Target, a heavy-metal-associated domain-containing protein from a Gemmatimonadaceae bacterium: MPRFVTVARIAGMRSVHCTRAVYTALASLEGVATVDVVIGQATIEHDGRATEPAIRGGVELAGYELLETSEERQRTLPLL

Starting antibody Fv, numbered sequentially along each chain: VH: EVQLQQSGTVLARPGTSVKMSCKASGYTFTRRALHWVKQRPGQGLEWIGSIFPGLGLTNYKQKFKGKAKLTAVTSASTAYMEVNSLTNEDSAVYYCTRSSLPTQLDYWGQGTLVTVSA VL: DIQMTQTTSSLSASLGDRVTIGCRASQDIDDELNWYQQKPDGAVRLLIYYADELQSGVPSRFSGSGSGTHFSLTISNLEQEDIGTYFCHQHLELPWTFGSGTKLEIK

All structures and binding effects described here were predicted by computation, with no experimental measurements.

## Heavy-chain position 50

With valine in place of heavy-chain Ser50, the predicted effect was strongly negative. Serine, in CDR-H2, had only grazed the target's Leu61, and the mutant could not be placed reliably on the target. A branched side chain may have crowded this spot.

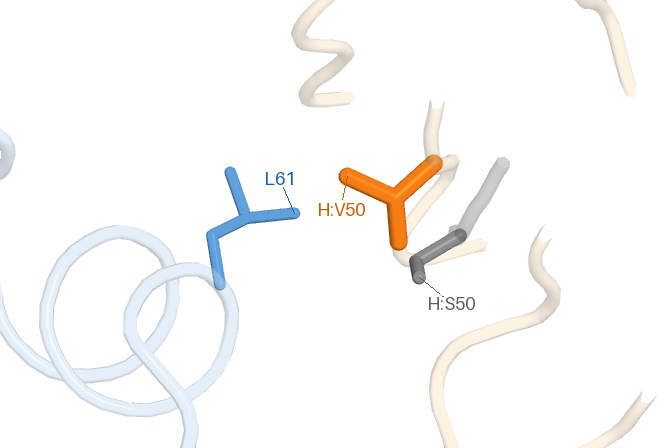
Valine in place of heavy-chain Ser50 near Leu61, with the old side chain gray, the new one orange and target residues blue. In every panel, a dashed line is a polar contact in that particular model; only those that persist from model to model count as bonds in the text.

## Heavy-chain positions 32, 50 and 101

Leucine in place of heavy-chain Arg32, phenylalanine in place of Ser50 and isoleucine in place of Leu101 together gave a far poorer predicted binder. Arg32 had formed a salt bridge with the target's Glu60, which leucine cannot do, while Leu101 had just brushed Glu65. The mutant's binding mode was uncertain, and no single substitution could be blamed.

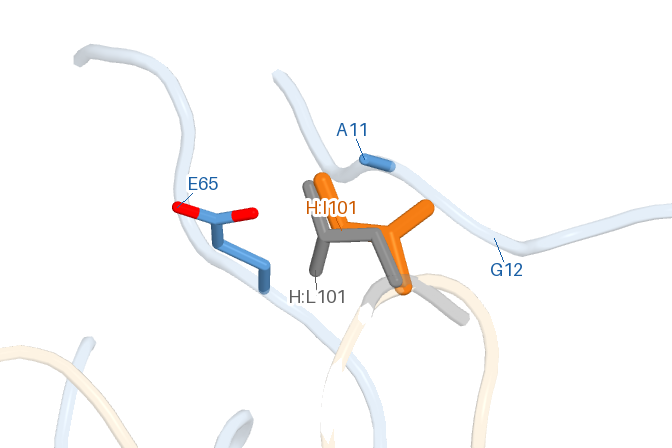
Isoleucine in place of heavy-chain Leu101, overlaid on the earlier pose beside the target's Ala11, Gly12 and Glu65.

## Heavy-chain position 52

Asparagine in place of heavy-chain Phe52 was predicted to be highly damaging. The CDR-H2 ring had lain against Arg56, Gly57, Glu60 and Leu61 on a target helix, and no dependable complex emerged without it. A small polar amide probably could not cover that surface.

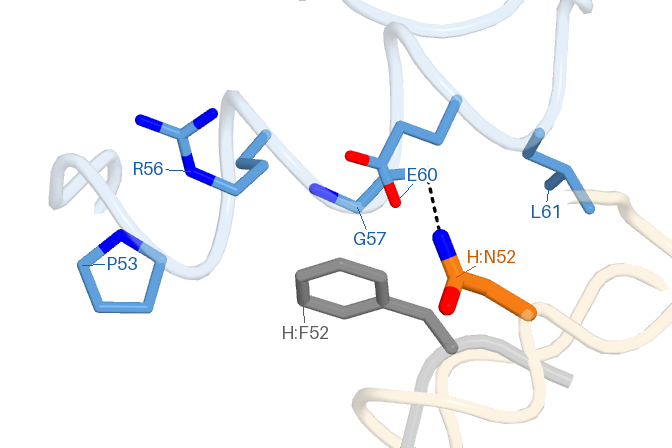
Asparagine in place of heavy-chain Phe52, with the target's Arg56, Gly57, Glu60 and Leu61.

## CDR-H3 and CDR-L1

This mutant carried glutamine in place of heavy-chain Ser99, leucine in place of heavy-chain Gln104 and aspartate in place of light-chain Glu32. It came out far behind in the prediction, with no settled pose. Neither heavy-chain residue had touched the target consistently, and Glu32 had only skimmed its Arg14, Ser15 and Cys18, so the contacts did not explain the drop.

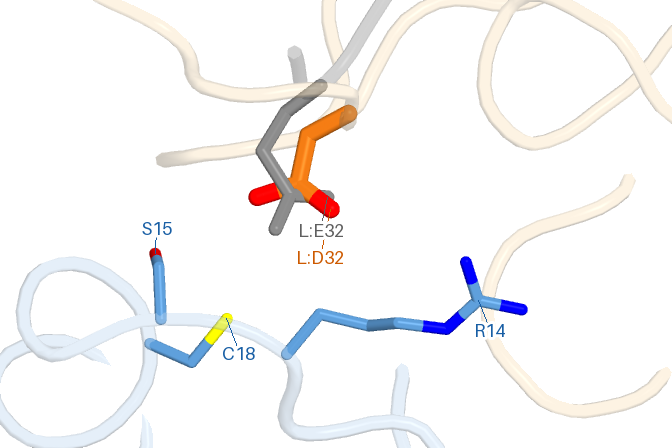
Aspartate in place of light-chain Glu32, near the target's Arg14, Ser15 and Cys18.

## Heavy-chain positions 50 and 52

Aspartate in place of heavy-chain Ser50, with proline in place of Phe52, was expected to reduce affinity sharply. The complex was poorly defined. Removing the ring from the target helix may have sufficed, though a charge beside the target's Leu61 could also have hurt.

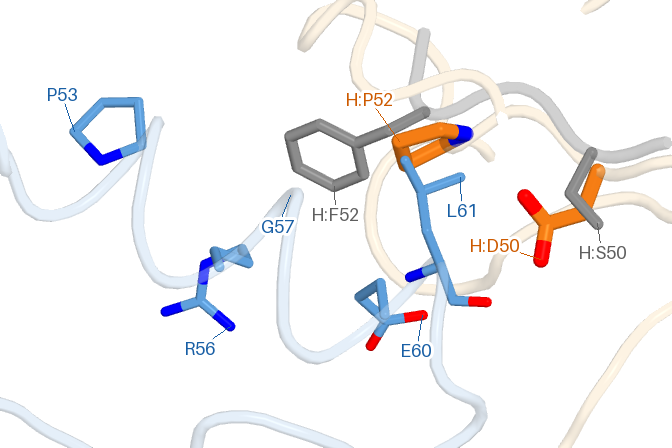
Proline in place of heavy-chain Phe52 and aspartate in place of Ser50, overlaid on the earlier pose by the target's Gly57, Glu60 and Leu61.

## CDR-H1 and CDR-L3

Histidine in place of heavy-chain Arg32 and glycine in place of light-chain Leu94 made a much poorer predicted binder, with an unreliable pose. Arg32 had paired with the target's Glu60, and Leu94 had lightly touched Leu61 and Ala62. Histidine is shorter and mostly neutral, and glycine loosens a loop, but their effects could not be separated.

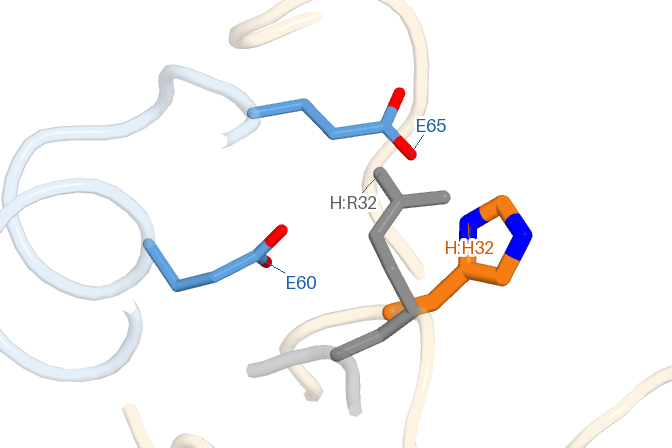
Histidine in place of heavy-chain Arg32, overlaid on the earlier pose near the target's Glu60 and Glu65.

## Heavy-chain position 52 again

For leucine in place of heavy-chain Phe52, the predicted effect was strongly negative. Leucine kept the nonpolar character, yet gave no credible pose. Together with the asparagine result, this suggested that the helix around the target's Gly57 favored a broad, flat ring, since glycine leaves the backbone exposed.

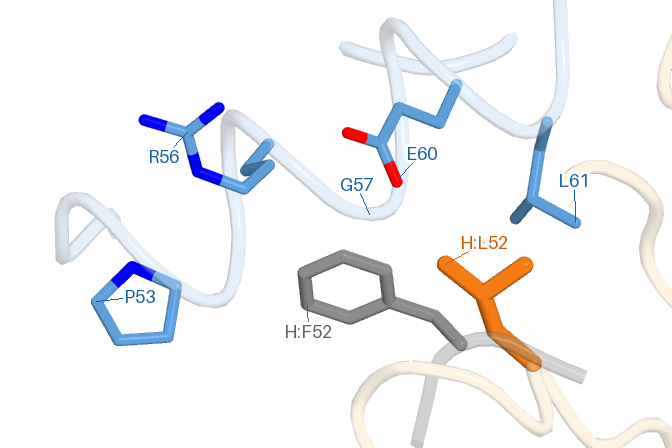
Leucine in place of heavy-chain Phe52, with the target's Arg56, Gly57, Glu60 and Leu61.

## CDR-H2 and CDR-L3

A mutant with arginine in place of heavy-chain Ser50 and glutamate in place of light-chain Leu92 fell far behind in the prediction. Leu92 had rested against the target's His17, and Ser50 had sat at the edge of Leu61. Either new charge might have disturbed these surfaces, but the structure was too uncertain to tell.

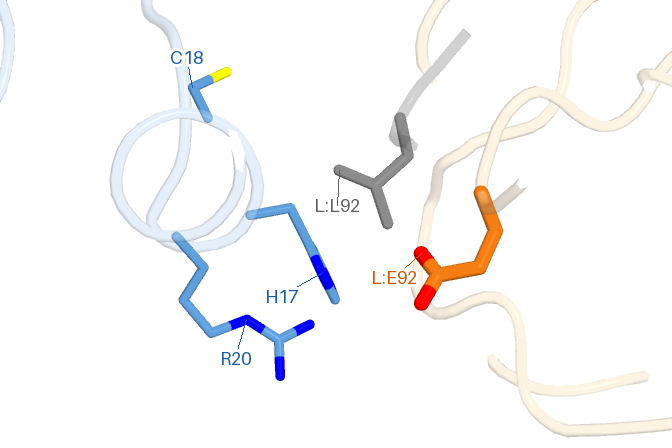
Glutamate in place of light-chain Leu92, near the target's His17, Cys18 and Arg20.

## Heavy-chain position 32 and light-chain position 92

Histidine in place of heavy-chain Arg32, now with isoleucine in place of light-chain Leu92, was predicted to be very damaging. No convincing complex formed. Histidine was common to this mutant and an earlier loser, although isoleucine's different branching could also have spoiled the fit against the target's His17.

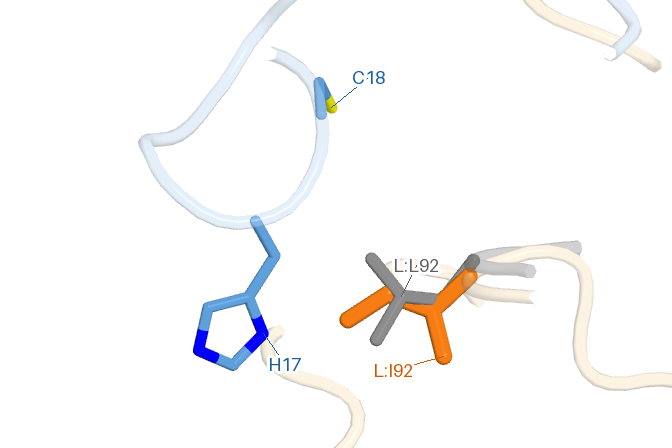
Isoleucine in place of light-chain Leu92, overlaid on the earlier pose beside the target's His17 and Cys18.

## Heavy-chain position 101 and light-chain position 32

Proline in place of heavy-chain Leu101 and aspartate in place of light-chain Glu32 were expected to reduce affinity, though less severely than the preceding mutants. Both original residues had made only glancing contacts, and the new pose was doubtful. Proline may have constrained CDR-H3, or aspartate may have lacked reach.

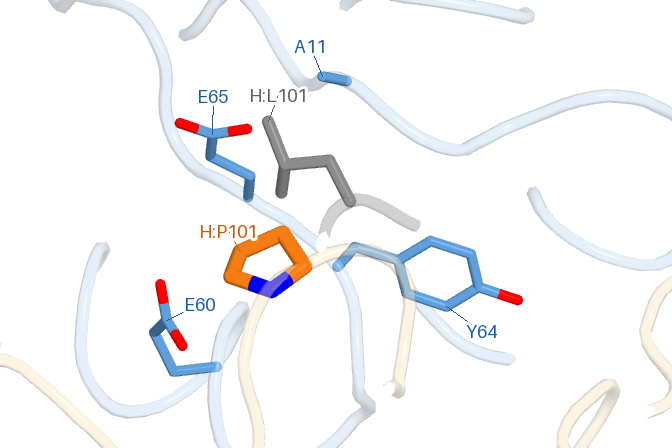
Proline in place of heavy-chain Leu101, with the target's Ala11, Glu60, Tyr64 and Glu65.

## Heavy-chain position 102

Phenylalanine in place of heavy-chain Pro102 came out far behind in the prediction. Proline had nestled against Gly12 in a target loop, whereas the mutant found no clear position. The larger ring may not have fitted, or CDR-H3 may have relied on proline's rigidity.

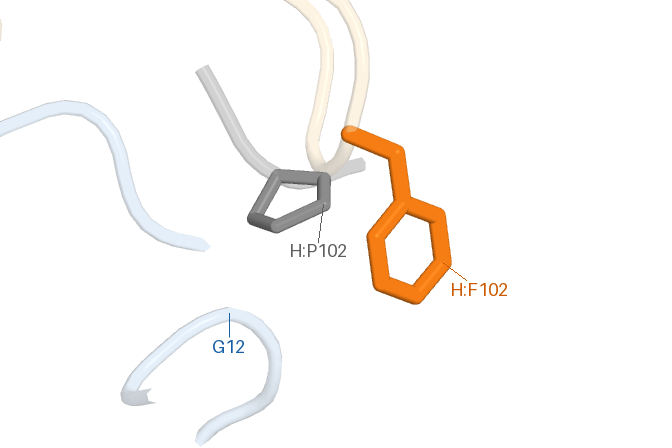
Phenylalanine in place of heavy-chain Pro102, beside the target's Gly12.

## Heavy-chain position 101

Tryptophan in place of heavy-chain Leu101 was predicted to be advantageous. Where leucine had merely brushed the target's Glu65, tryptophan spread across Ala11, Gly12, Tyr64 and Glu65, apparently covering surface that smaller side chains could not.

Other heavy-chain contacts shifted. Ala33 met the target's Leu61, and Gln104 settled against Gly63, hydrogen-bonding to its backbone. Arg32's packing and Ala33's backbone hydrogen bond with Glu60 were lost, as was Pro102's contact with Gly12. This mutant replaced the starting antibody as the best design so far.

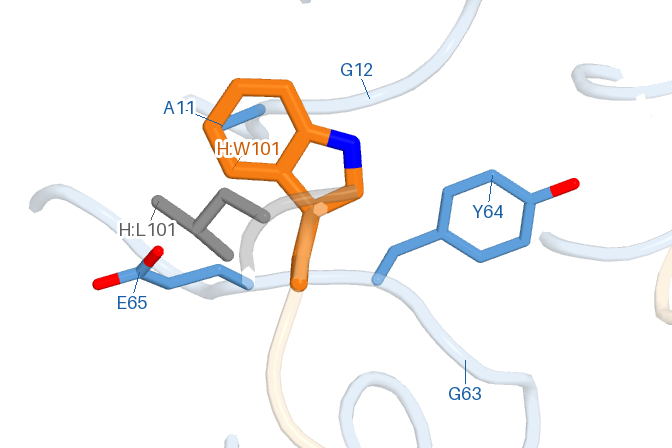
Tryptophan in place of heavy-chain Leu101, with the target's Ala11, Gly12, Tyr64 and Glu65.

## Heavy-chain position 57 and light-chain position 28

Valine in place of heavy-chain Leu57 and tyrosine in place of light-chain Asp28 gave a far poorer predicted binder than the best design so far. Leu57 had leaned on the target's Gly57, while Asp28 scarcely reached His17. Valine may have been too short, but with an uncertain pose and a second substitution, that remained a guess.

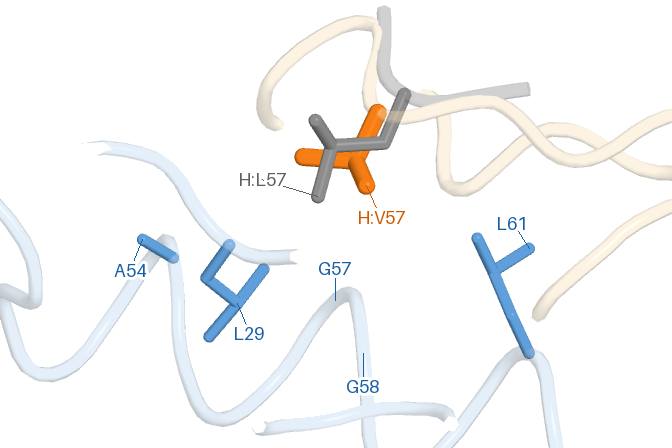
Valine in place of heavy-chain Leu57, near the target's Leu29, Gly57 and Leu61.

## Heavy-chain positions 55 and 104

Tyrosine in place of heavy-chain Leu55, with leucine in place of Gln104, was expected to enhance affinity. Tyrosine kept leucine's contacts with the target's Pro53 and Ala54, and aromatic rings often sit well on proline. Leu104 stayed against Gly63 without glutamine's hydrogen bond, while heavy-chain Leu57 gained the target's Leu29 and Leu61.

Better nonpolar packing was a plausible explanation, though neither substitution was tested alone. Both were carried forward, including Leu104, which had earlier been part of a losing combination.

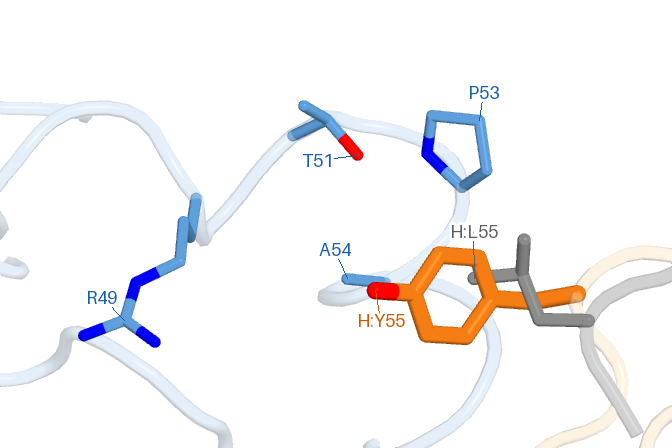
Tyrosine in place of heavy-chain Leu55, with the target's Pro53 and Ala54.

## CDR-H1, CDR-L2 and CDR-L3

Lysine in place of heavy-chain Arg32, lysine in place of light-chain Glu53 and isoleucine in place of light-chain Leu94 came out ahead in the prediction. Their own contacts did not explain why. Arg32's salt bridges with the target's Glu60 and Glu65 gave way to a faint touch on Glu60. Lys53 brought a like charge near Arg14, where glutamate had made no steady contact, and Ile94 only grazed Leu61.

Elsewhere, heavy-chain Ala33 lost its packing on Glu60, but light-chain Asp31 packed against Arg14 and light-chain Glu32 hydrogen-bonded to Tyr64, which may have compensated. All three substitutions joined the best design so far, so Arg32's salt bridges were evidently dispensable here.

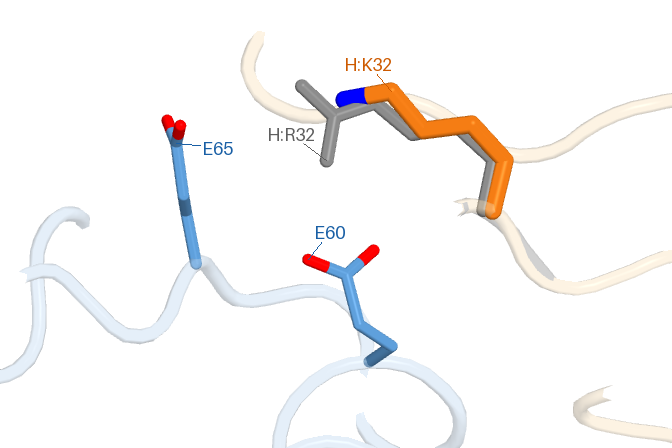
Lysine in place of heavy-chain Arg32, near the target's Glu60 and Glu65.

## Heavy-chain positions 52, 57 and 99

With leucine in place of heavy-chain Phe52, alanine in place of Leu57 and glutamine in place of Ser99, the predicted effect was strongly negative. No trustworthy pose remained. The first two substitutions shrank side chains covering the target's Gly57 and Leu61, while Ser99 had hardly touched Glu60. Leucine at position 52, already harmful alone, was the likeliest contributor.

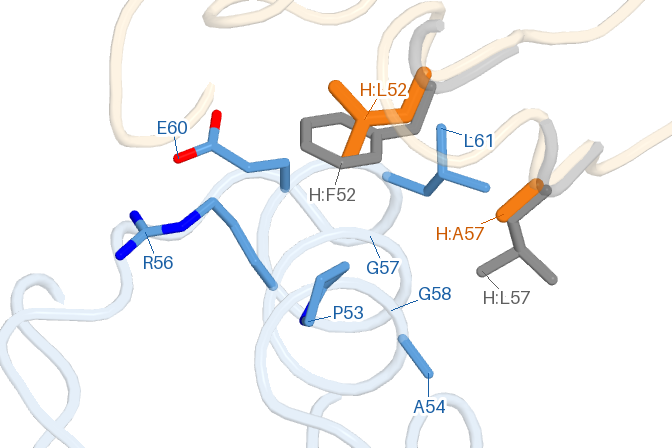
Leucine in place of heavy-chain Phe52 and alanine in place of Leu57, overlaid on the earlier pose by the target's Gly57, Glu60 and Leu61.

## Heavy-chain positions 50 and 105

Glycine in place of heavy-chain Ser50 and phenylalanine in place of Leu105 yielded a better predicted binder. Glycine, like serine, only skimmed the target's Leu61, and neither residue at position 105 held a steady target contact. The gains lay elsewhere: heavy-chain Ala33 regained Glu60, light-chain Glu93 formed a salt bridge with Arg20, and light-chain Trp96 met Ala62.

Every larger residue tried at position 50 had been in a losing mutant, so extra room there may have helped, although Phe105 could equally have adjusted CDR-H3. Both substitutions were kept.

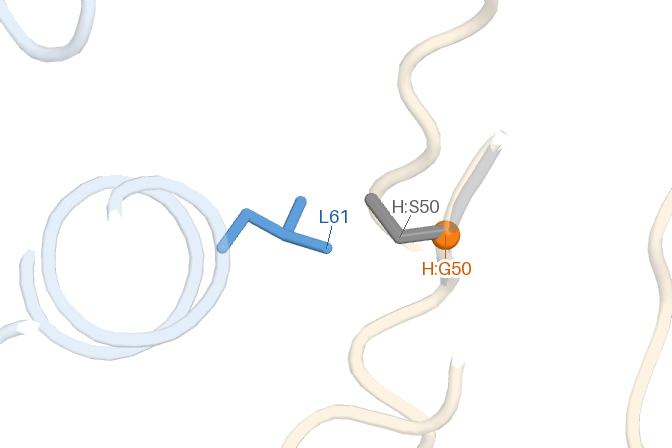
Glycine in place of heavy-chain Ser50, near the target's Leu61.

## Heavy-chain position 57 and light-chain positions 31 and 92

Phenylalanine in place of heavy-chain Leu57, asparagine in place of light-chain Asp31 and glutamate in place of light-chain Leu92 were predicted to be highly damaging. Phenylalanine kept leucine's contacts and added the target's Gly58. However, Asn31 offered Arg14 a hydrogen bond instead of a salt bridge, and Glu92 lost Cys18 while keeping His17 and forming a backbone hydrogen bond with it.

Light-chain Glu93's salt bridge with Arg20 also disappeared, along with the packing of heavy-chain Ala33 on Glu60 and Asn59 on Leu61. The lost charge pairs and packing probably outweighed the additions, and the mutant was set aside.

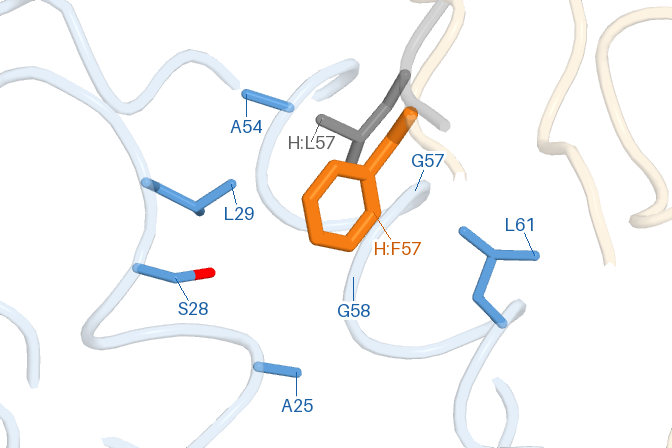
Phenylalanine in place of heavy-chain Leu57, with the target's Leu29, Gly57, Gly58 and Leu61.

## The resulting design and the target's preferences

The best design overall carried heavy-chain Lys32, Gly50, Tyr55, Trp101, Leu104 and Phe105, with light-chain Lys53 and Ile94. It was a far better predicted binder than the starting antibody, with a confidently modelled interface.

Final sequence: VH: EVQLQQSGTVLARPGTSVKMSCKASGYTFTRKALHWVKQRPGQGLEWIGGIFPGYGLTNYKQKFKGKAKLTAVTSASTAYMEVNSLTNEDSAVYYCTRSSWPTLFDYWGQGTLVTVSA VL: DIQMTQTTSSLSASLGDRVTIGCRASQDIDDELNWYQQKPDGAVRLLIYYADKLQSGVPSRFSGSGSGTHFSLTISNLEQEDIGTYFCHQHLEIPWTFGSGTKLEIK

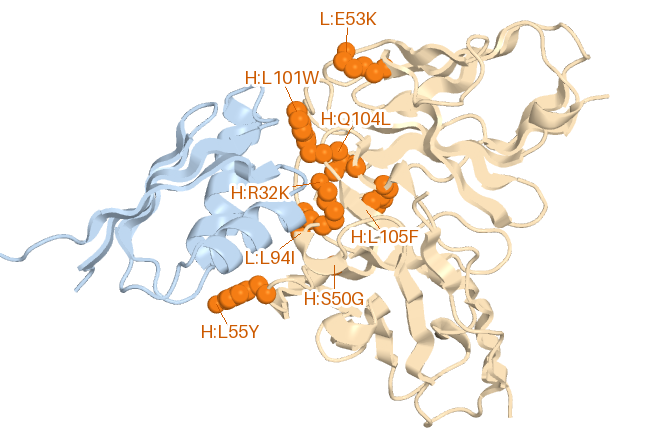
The final complex, with the target pale blue, the binder pale orange and side chains that differ from the start shown as orange spheres.

The predictions favored aromatic and other nonpolar side chains on the heavy chain. The clearest evidence supported Phe52 over the target helix from Arg56 to Leu61, and Trp101 across Ala11, Gly12, Tyr64 and Glu65. Around them, Tyr55 covered the target's Pro53 and Ala54, Leu57 covered Leu29, Gly57 and Leu61, and Leu104 rested on Gly63.

On the light chain, the favored design used acidic residues: Asp31 and Glu93 paired with the target's Arg14 and Arg20, while Asp30 and Glu32 hydrogen-bonded to Ser15 and Tyr64. Leu92 supplied nonpolar packing against the target's His17 and Cys18, and Trp96 against Ala62 and Gly63.

The predictions argued against removing the ring at heavy-chain position 52, enlarging position 50 or putting phenylalanine in place of Pro102. Replacing heavy-chain Leu57 or light-chain Leu92, shortening light-chain Glu32 and neutralizing light-chain Asp31 were also disfavored, though only ever in combination with other substitutions.